The nanobody covered a patch of helix and loop on an SCP-2 sterol transfer family protein from a Myxococcales bacterium, a surface where hydrophobic side chains lie among polar and acidic ones.

Target sequence: MMTSQTNAREFFERQLVQRITPEWLASVEGSVFQFHITGEAGGSWIVDMRKTSEWVSEGEDEAADCTIGLSEDDLVLIVDGQLNPNMAYMLGKLRITGNIGLSLKIPPLLAG

Starting nanobody: EVQLVESGGGLVQAGGSLRLSCVASGITISNLYMAWYRQPPGNERDWVATIHGSKTYYADSVKGRFTVSRDNAKNTLYLQMNSLEPEDTATYYCWDFANQIWGQGTLVTVSS

Residues are numbered sequentially along each chain, not by an antibody scheme. Every structure and outcome here came from computational prediction, and none from an experiment.

In the starting model, binder Y33 in CDR1 lay against target V17 and the S53–W55 loop, hydrogen bonding to the W55 backbone. Binder Y57 in CDR2 covered the target helix at R14, V17 and Q18, and F97 in CDR3 met target I20, L25 and W55. Binder Y37, W95 and W102 gathered around target P22.

Trial 1 made Y33D and Y57N, and predicted affinity fell sharply. The two tyrosines had covered target V17 from the loop and helix sides, and the variant could not be placed with confidence. Short polar side chains probably could not replace that surface, though the loss could not be apportioned between them. The starting design remained the incumbent.

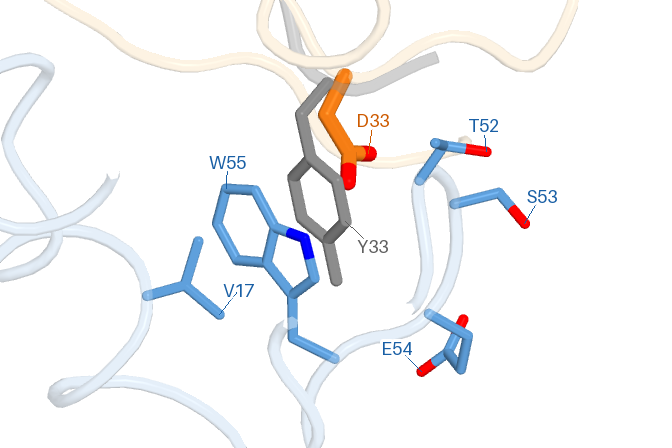
Y33D overlaid on the earlier pose beside target V17 and T52–W55, with the old side chain gray, the new one orange and target residues blue. Here and below, any dashes link polar atoms that lie close in one sampled model; only those that persist from model to model count as bonds in the text.

Trial 2, H52G in CDR2, was favored by the calculation and became the incumbent. The histidine had rested on target E54, whereas the glycine made no consistent contact. Binder Y33, however, gained a backbone-to-backbone hydrogen bond with target T52. Removing the ring may have let the binder settle closer to that loop.

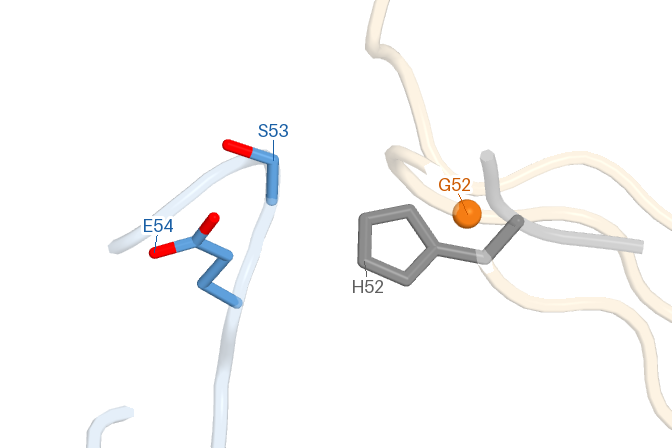
H52G beside target S53 and E54.

Trial 3 paired W95D with A98L in CDR3. The variant ranked far lower and was dropped. The tryptophan had lain on target P22 and the alanine on target T52, but now no reliable pose emerged. Either a charge against the proline or crowding at the threonine could have been responsible.

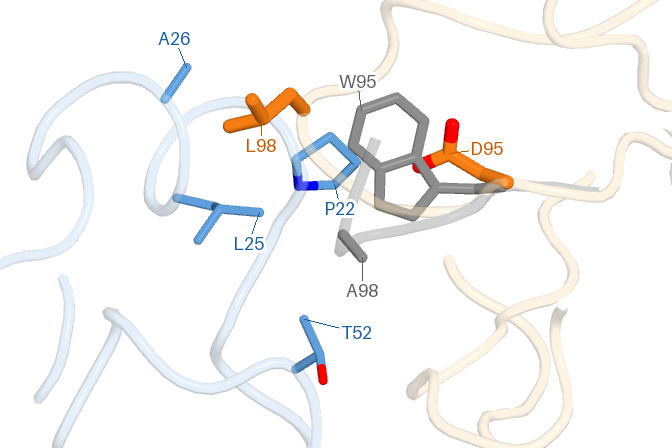
A98L and W95D overlaid on the earlier pose, with target P22, L25, A26 and T52.

Trial 4 combined N31T, Y33M and Y57W, and the modelled interaction got stronger, so all three were kept. Binder position 31 only grazed target T52 and S53, before and after. M33 preserved the main-chain bond to target T52 and the packing on S53 and W55, while giving up the tyrosine's hydrogen bonds to the E54 and W55 backbone. W57 still covered target R14, V17 and Q18, and added a hydrogen bond to the R14 backbone. An indole offers both a broad face and an NH donor, which plausibly suited this helix, but no edit was tested alone.

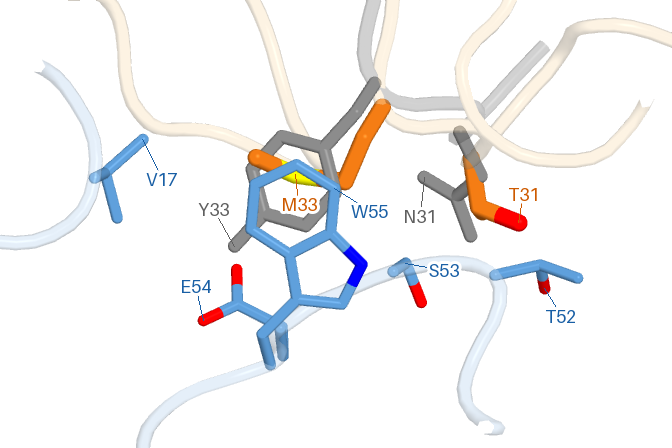
Y33M and N31T with target V17 and T52–W55.

Trial 5, G53Y with F97P, was strongly disfavored and left the incumbent in place. The glycine had only brushed target E54, while the phenylalanine had spanned target I20, L25 and W55. The variant had no dependable pose. Proline would shrink that hydrophobic contact and constrain CDR3, and the new tyrosine may also have crowded CDR2.

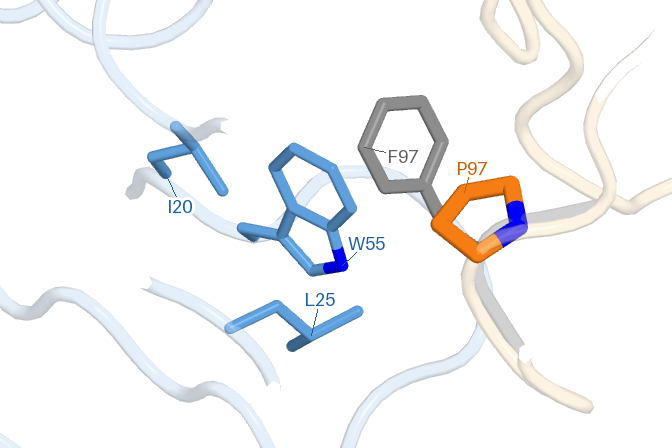
F97P overlaid on the earlier pose, with target I20, L25 and W55.

In trial 6, M33D and W57T gave a design predicted to bind much more weakly, and it was discarded. The methionine had lain on target S53 and W55 and the tryptophan along the R14–Q18 helix, and without them the model found no convincing placement. As in trial 1, both positions had become short and polar, and an aspartate near target E54 may have added repulsion.

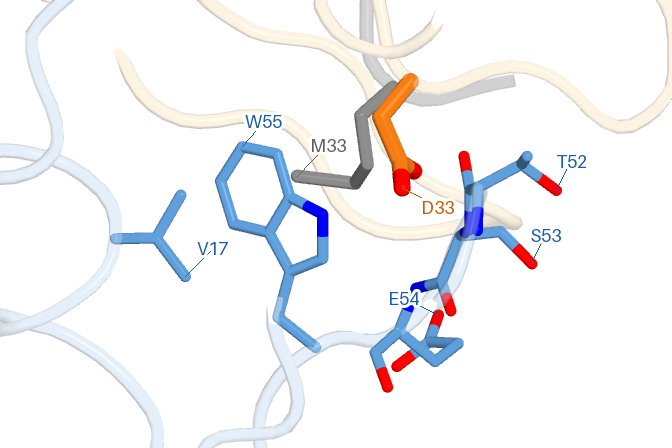
M33D overlaid on the earlier pose, with target V17 and T52–W55.

Trial 7 made F97A and Q100R, which ranked far lower and were not kept. The alanine still touched target W55 but lost I20 and L25. The arginine packed on target L25 as the glutamine had, and binder W95 now reached L25 too. The missing phenyl ring was the likelier cause, since position 97 was where contacts disappeared.

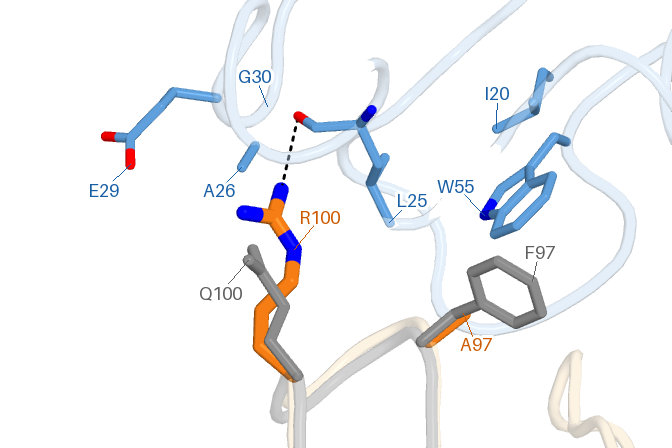
Q100R and F97A with target I20, L25, A26, E29, G30 and W55.

Trial 8 brought together K55Y, F97M and Q100F. Predicted affinity decreased steeply, and the incumbent stood. The lysine had been marginal, near target E13 and E54, whereas F97 and Q100 had shared target L25. With the new pose uncertain, the cause stayed open, but simply offering hydrophobic side chains to this patch was apparently not enough.

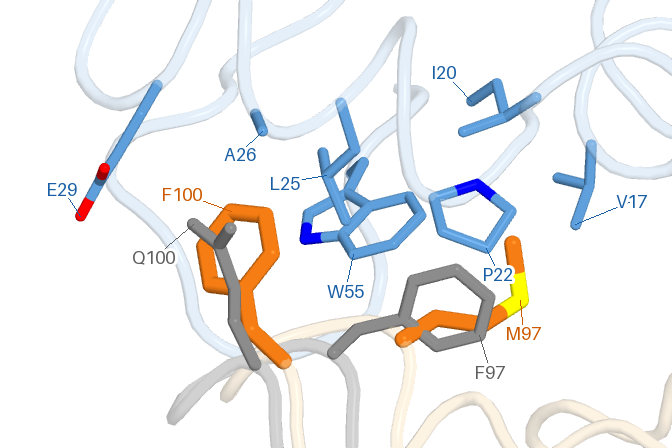
F97M and Q100F with target V17, I20, P22, L25, A26, E29 and W55.

Trial 9, the single edit A98D, made the modelled interaction much weaker and was rejected. The alanine's methyl group had sat against target T52, and the aspartate variant could not be confidently positioned. A carboxylate there would probably be cramped or lose water without finding a partner. Together with the leucine of trial 3, this suggested a site suited to a small, uncharged residue.

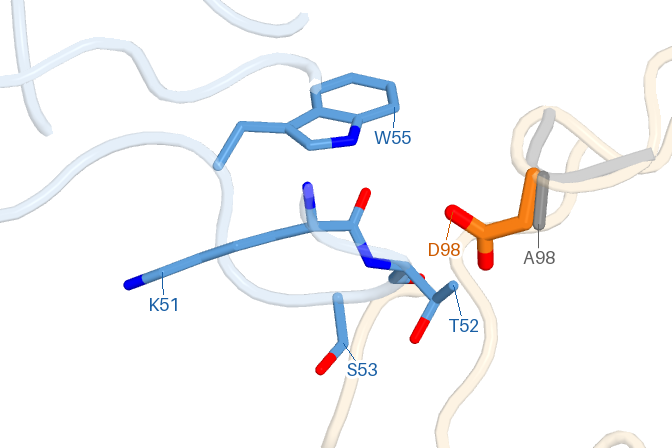
A98D overlaid on the earlier pose, with target K51, T52, S53 and W55.

Trial 10 introduced L32N and G53D, and the pair ranked higher, giving a new incumbent. The asparagine touched target T52 more lightly than the leucine had. Binder D53 packed on target E54, and the backbones of binder D53 and T31 each gained a hydrogen bond to target S53. Those bonds may have outweighed the repulsion expected between the aspartate and nearby E54.

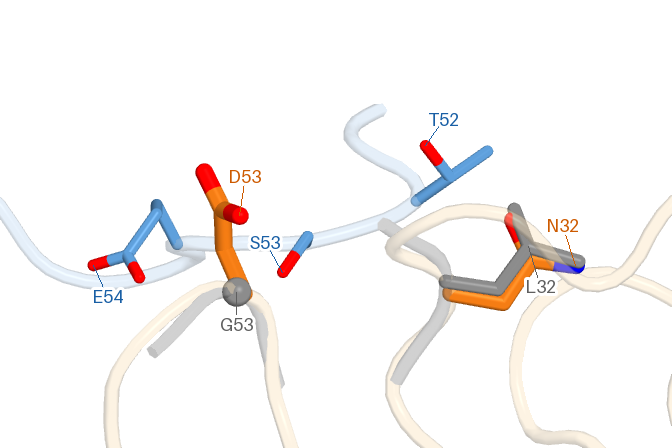
G53D and L32N with target T52, S53 and E54.

Trial 11, with M33Y, W57Y and Q100M, was heavily disfavored by the calculation and set aside. Y33 regained its bonds to the target E54 and W55 backbone, M100 reached target E29 as well as L25, and binder F97 picked up target P22. Against that, Y57 lacked the tryptophan's bond to the target R14 backbone, both new bonds to target S53 vanished, and binder D53 came off E54. Both tyrosines had been tolerated at the start, so their fit may have depended on the surrounding loops.

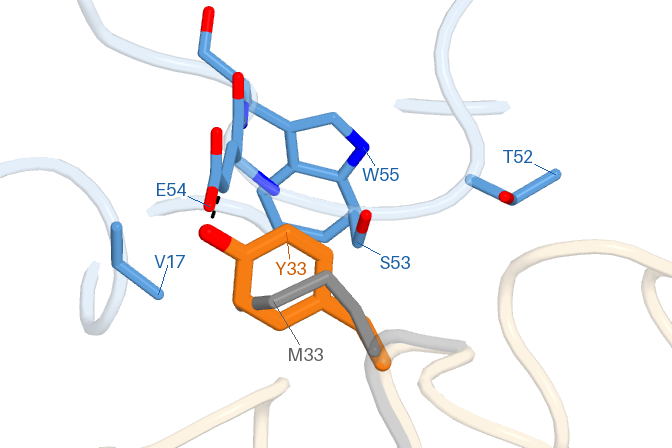
M33Y with target V17 and T52–W55.

Trial 12 changed only M33V, and predicted affinity dropped greatly, so the methionine stayed. It had reached target V17, S53 and W55 while its backbone bonded to T52, and the valine variant had no trustworthy pose. Valine is hydrophobic but short and branched near the backbone, so the position seemed to need the reach that methionine and tyrosine share.

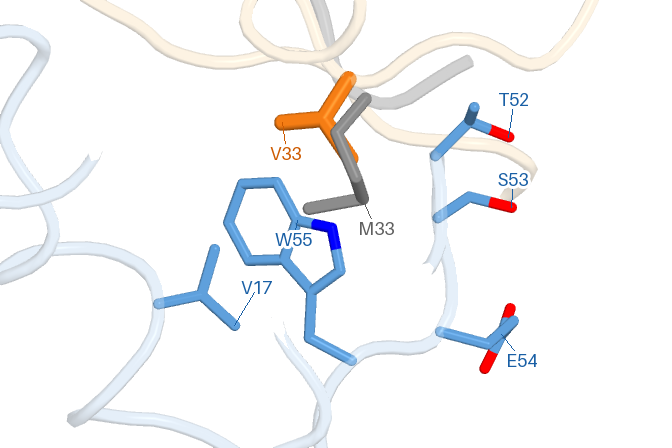
M33V with target V17 and T52–W55.

Trial 13, T31I, ranked far lower and was also dropped. The isoleucine kept the backbone hydrogen bond to target S53, and the only contact lost was between binder D53 and target E54. So small a change in contacts did not explain so large an effect.

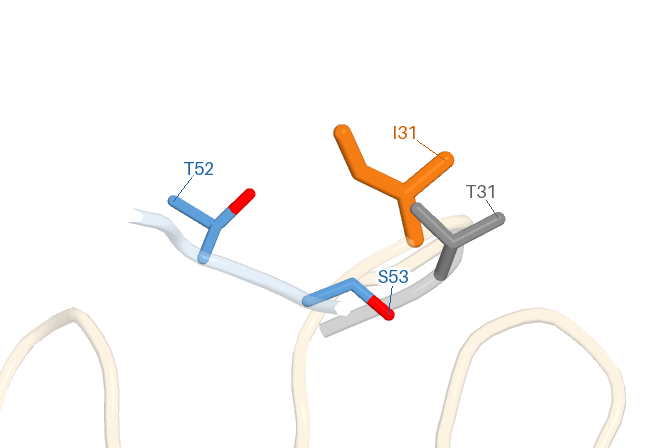
T31I beside target T52 and S53.

Trial 14 made W95F and Q100R. The variant was predicted to bind more tightly and became the incumbent. F95 stayed on target P22, and R100 extended from target L25 to E29, bringing a positive charge to an acidic edge. The interface shifted elsewhere too: framework R45 formed a salt bridge with target E23, binder M33 reached target E54, and the binder D53 backbone bonded to E54. The bonds to target S53 and the R14 backbone were lost. The smaller ring may have allowed this reseating, although neither edit was isolated. Arginine's acceptance here supported F97A as the main problem in trial 7.

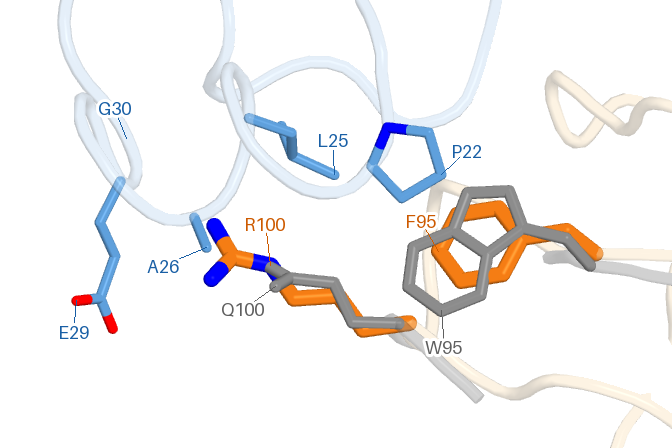
Q100R and W95F with target P22, L25, A26, E29 and G30.

In trial 15, W57A and F97I weakened the modelled interaction greatly, and neither was kept. By then W57 lay on target R14, V17 and E54 and bonded to the E13 backbone, while F97 covered target P22, L25 and W55. The variant could not be placed reliably, probably because two broad aromatic contacts went at once.

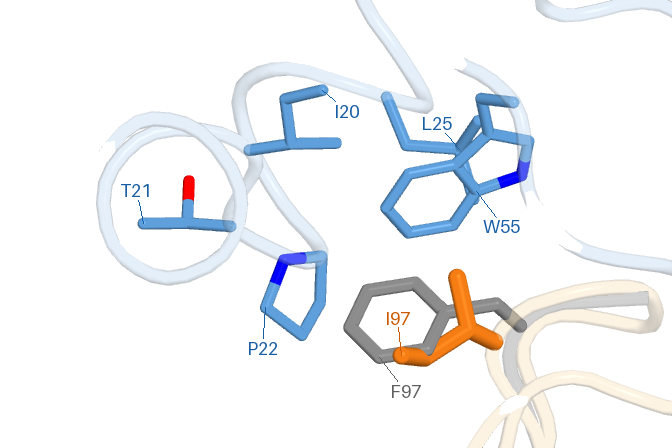
F97I overlaid on the earlier pose, with target I20, T21, P22, L25 and W55.

Trial 16 combined N32R, D53S and R100Y, ranked far lower, and left the incumbent unchanged. N32 had only skimmed target T52, the binder D53 backbone had bonded to target E54, and R100 had lain on target L25 and E29. No firm pose remained to separate the three. Losing the positive charge near E29 was one possible cause, and added bulk at position 32 another.

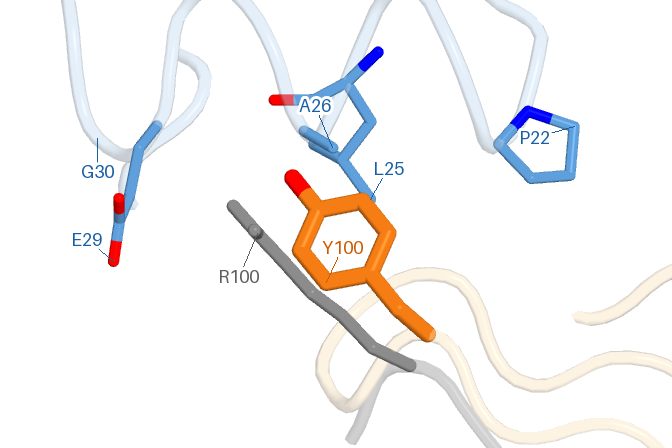
R100Y overlaid on the earlier pose, with target P22, L25, A26, E29 and G30.

The best design was therefore that of trial 14, carrying N31T, L32N, Y33M, H52G, G53D, Y57W, W95F and Q100R. It ranked far higher than the start, and its interface was predicted with confidence.

Final nanobody: EVQLVESGGGLVQAGGSLRLSCVASGITISTNMMAWYRQPPGNERDWVATIGDSKTWYADSVKGRFTVSRDNAKNTLYLQMNSLEPEDTATYYCFDFANRIWGQGTLVTVSS

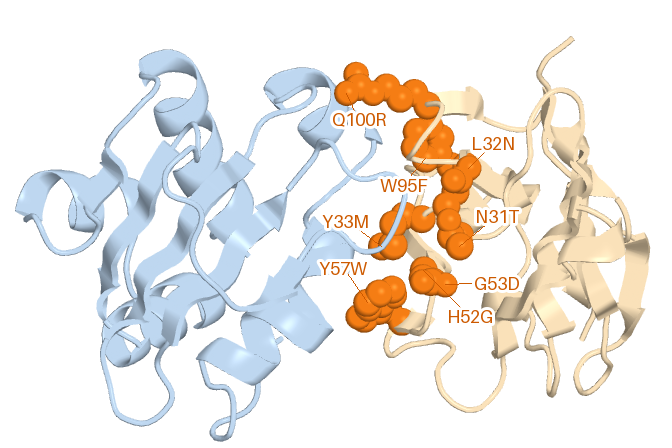
The whole final complex, with the target pale blue, the binder pale orange and side chains that differ from the start as orange spheres.

For this target, the predictions favored broad hydrophobic cover in the middle of the site. That meant a large aromatic at binder position 57 over target R14 and V17, a long uncharged side chain at 33 reaching target W55, and phenylalanine at 97 against target L25 and W55. Binder Y37, F95 and W102 supplied rings around target P22. At the rim, the preferred design had glycine at 52, threonine at 31, backbone hydrogen bonds to the target's T52–E54 loop, and binder R45 and R100 near target E23 and E29. The calculation disfavored valine at 33, isoleucine at 31 and aspartate at 98, each as a single edit. Every variant that replaced F97 or put a small residue at 57 also ranked far lower, so those changes looked worth avoiding, though each was tested only alongside other edits.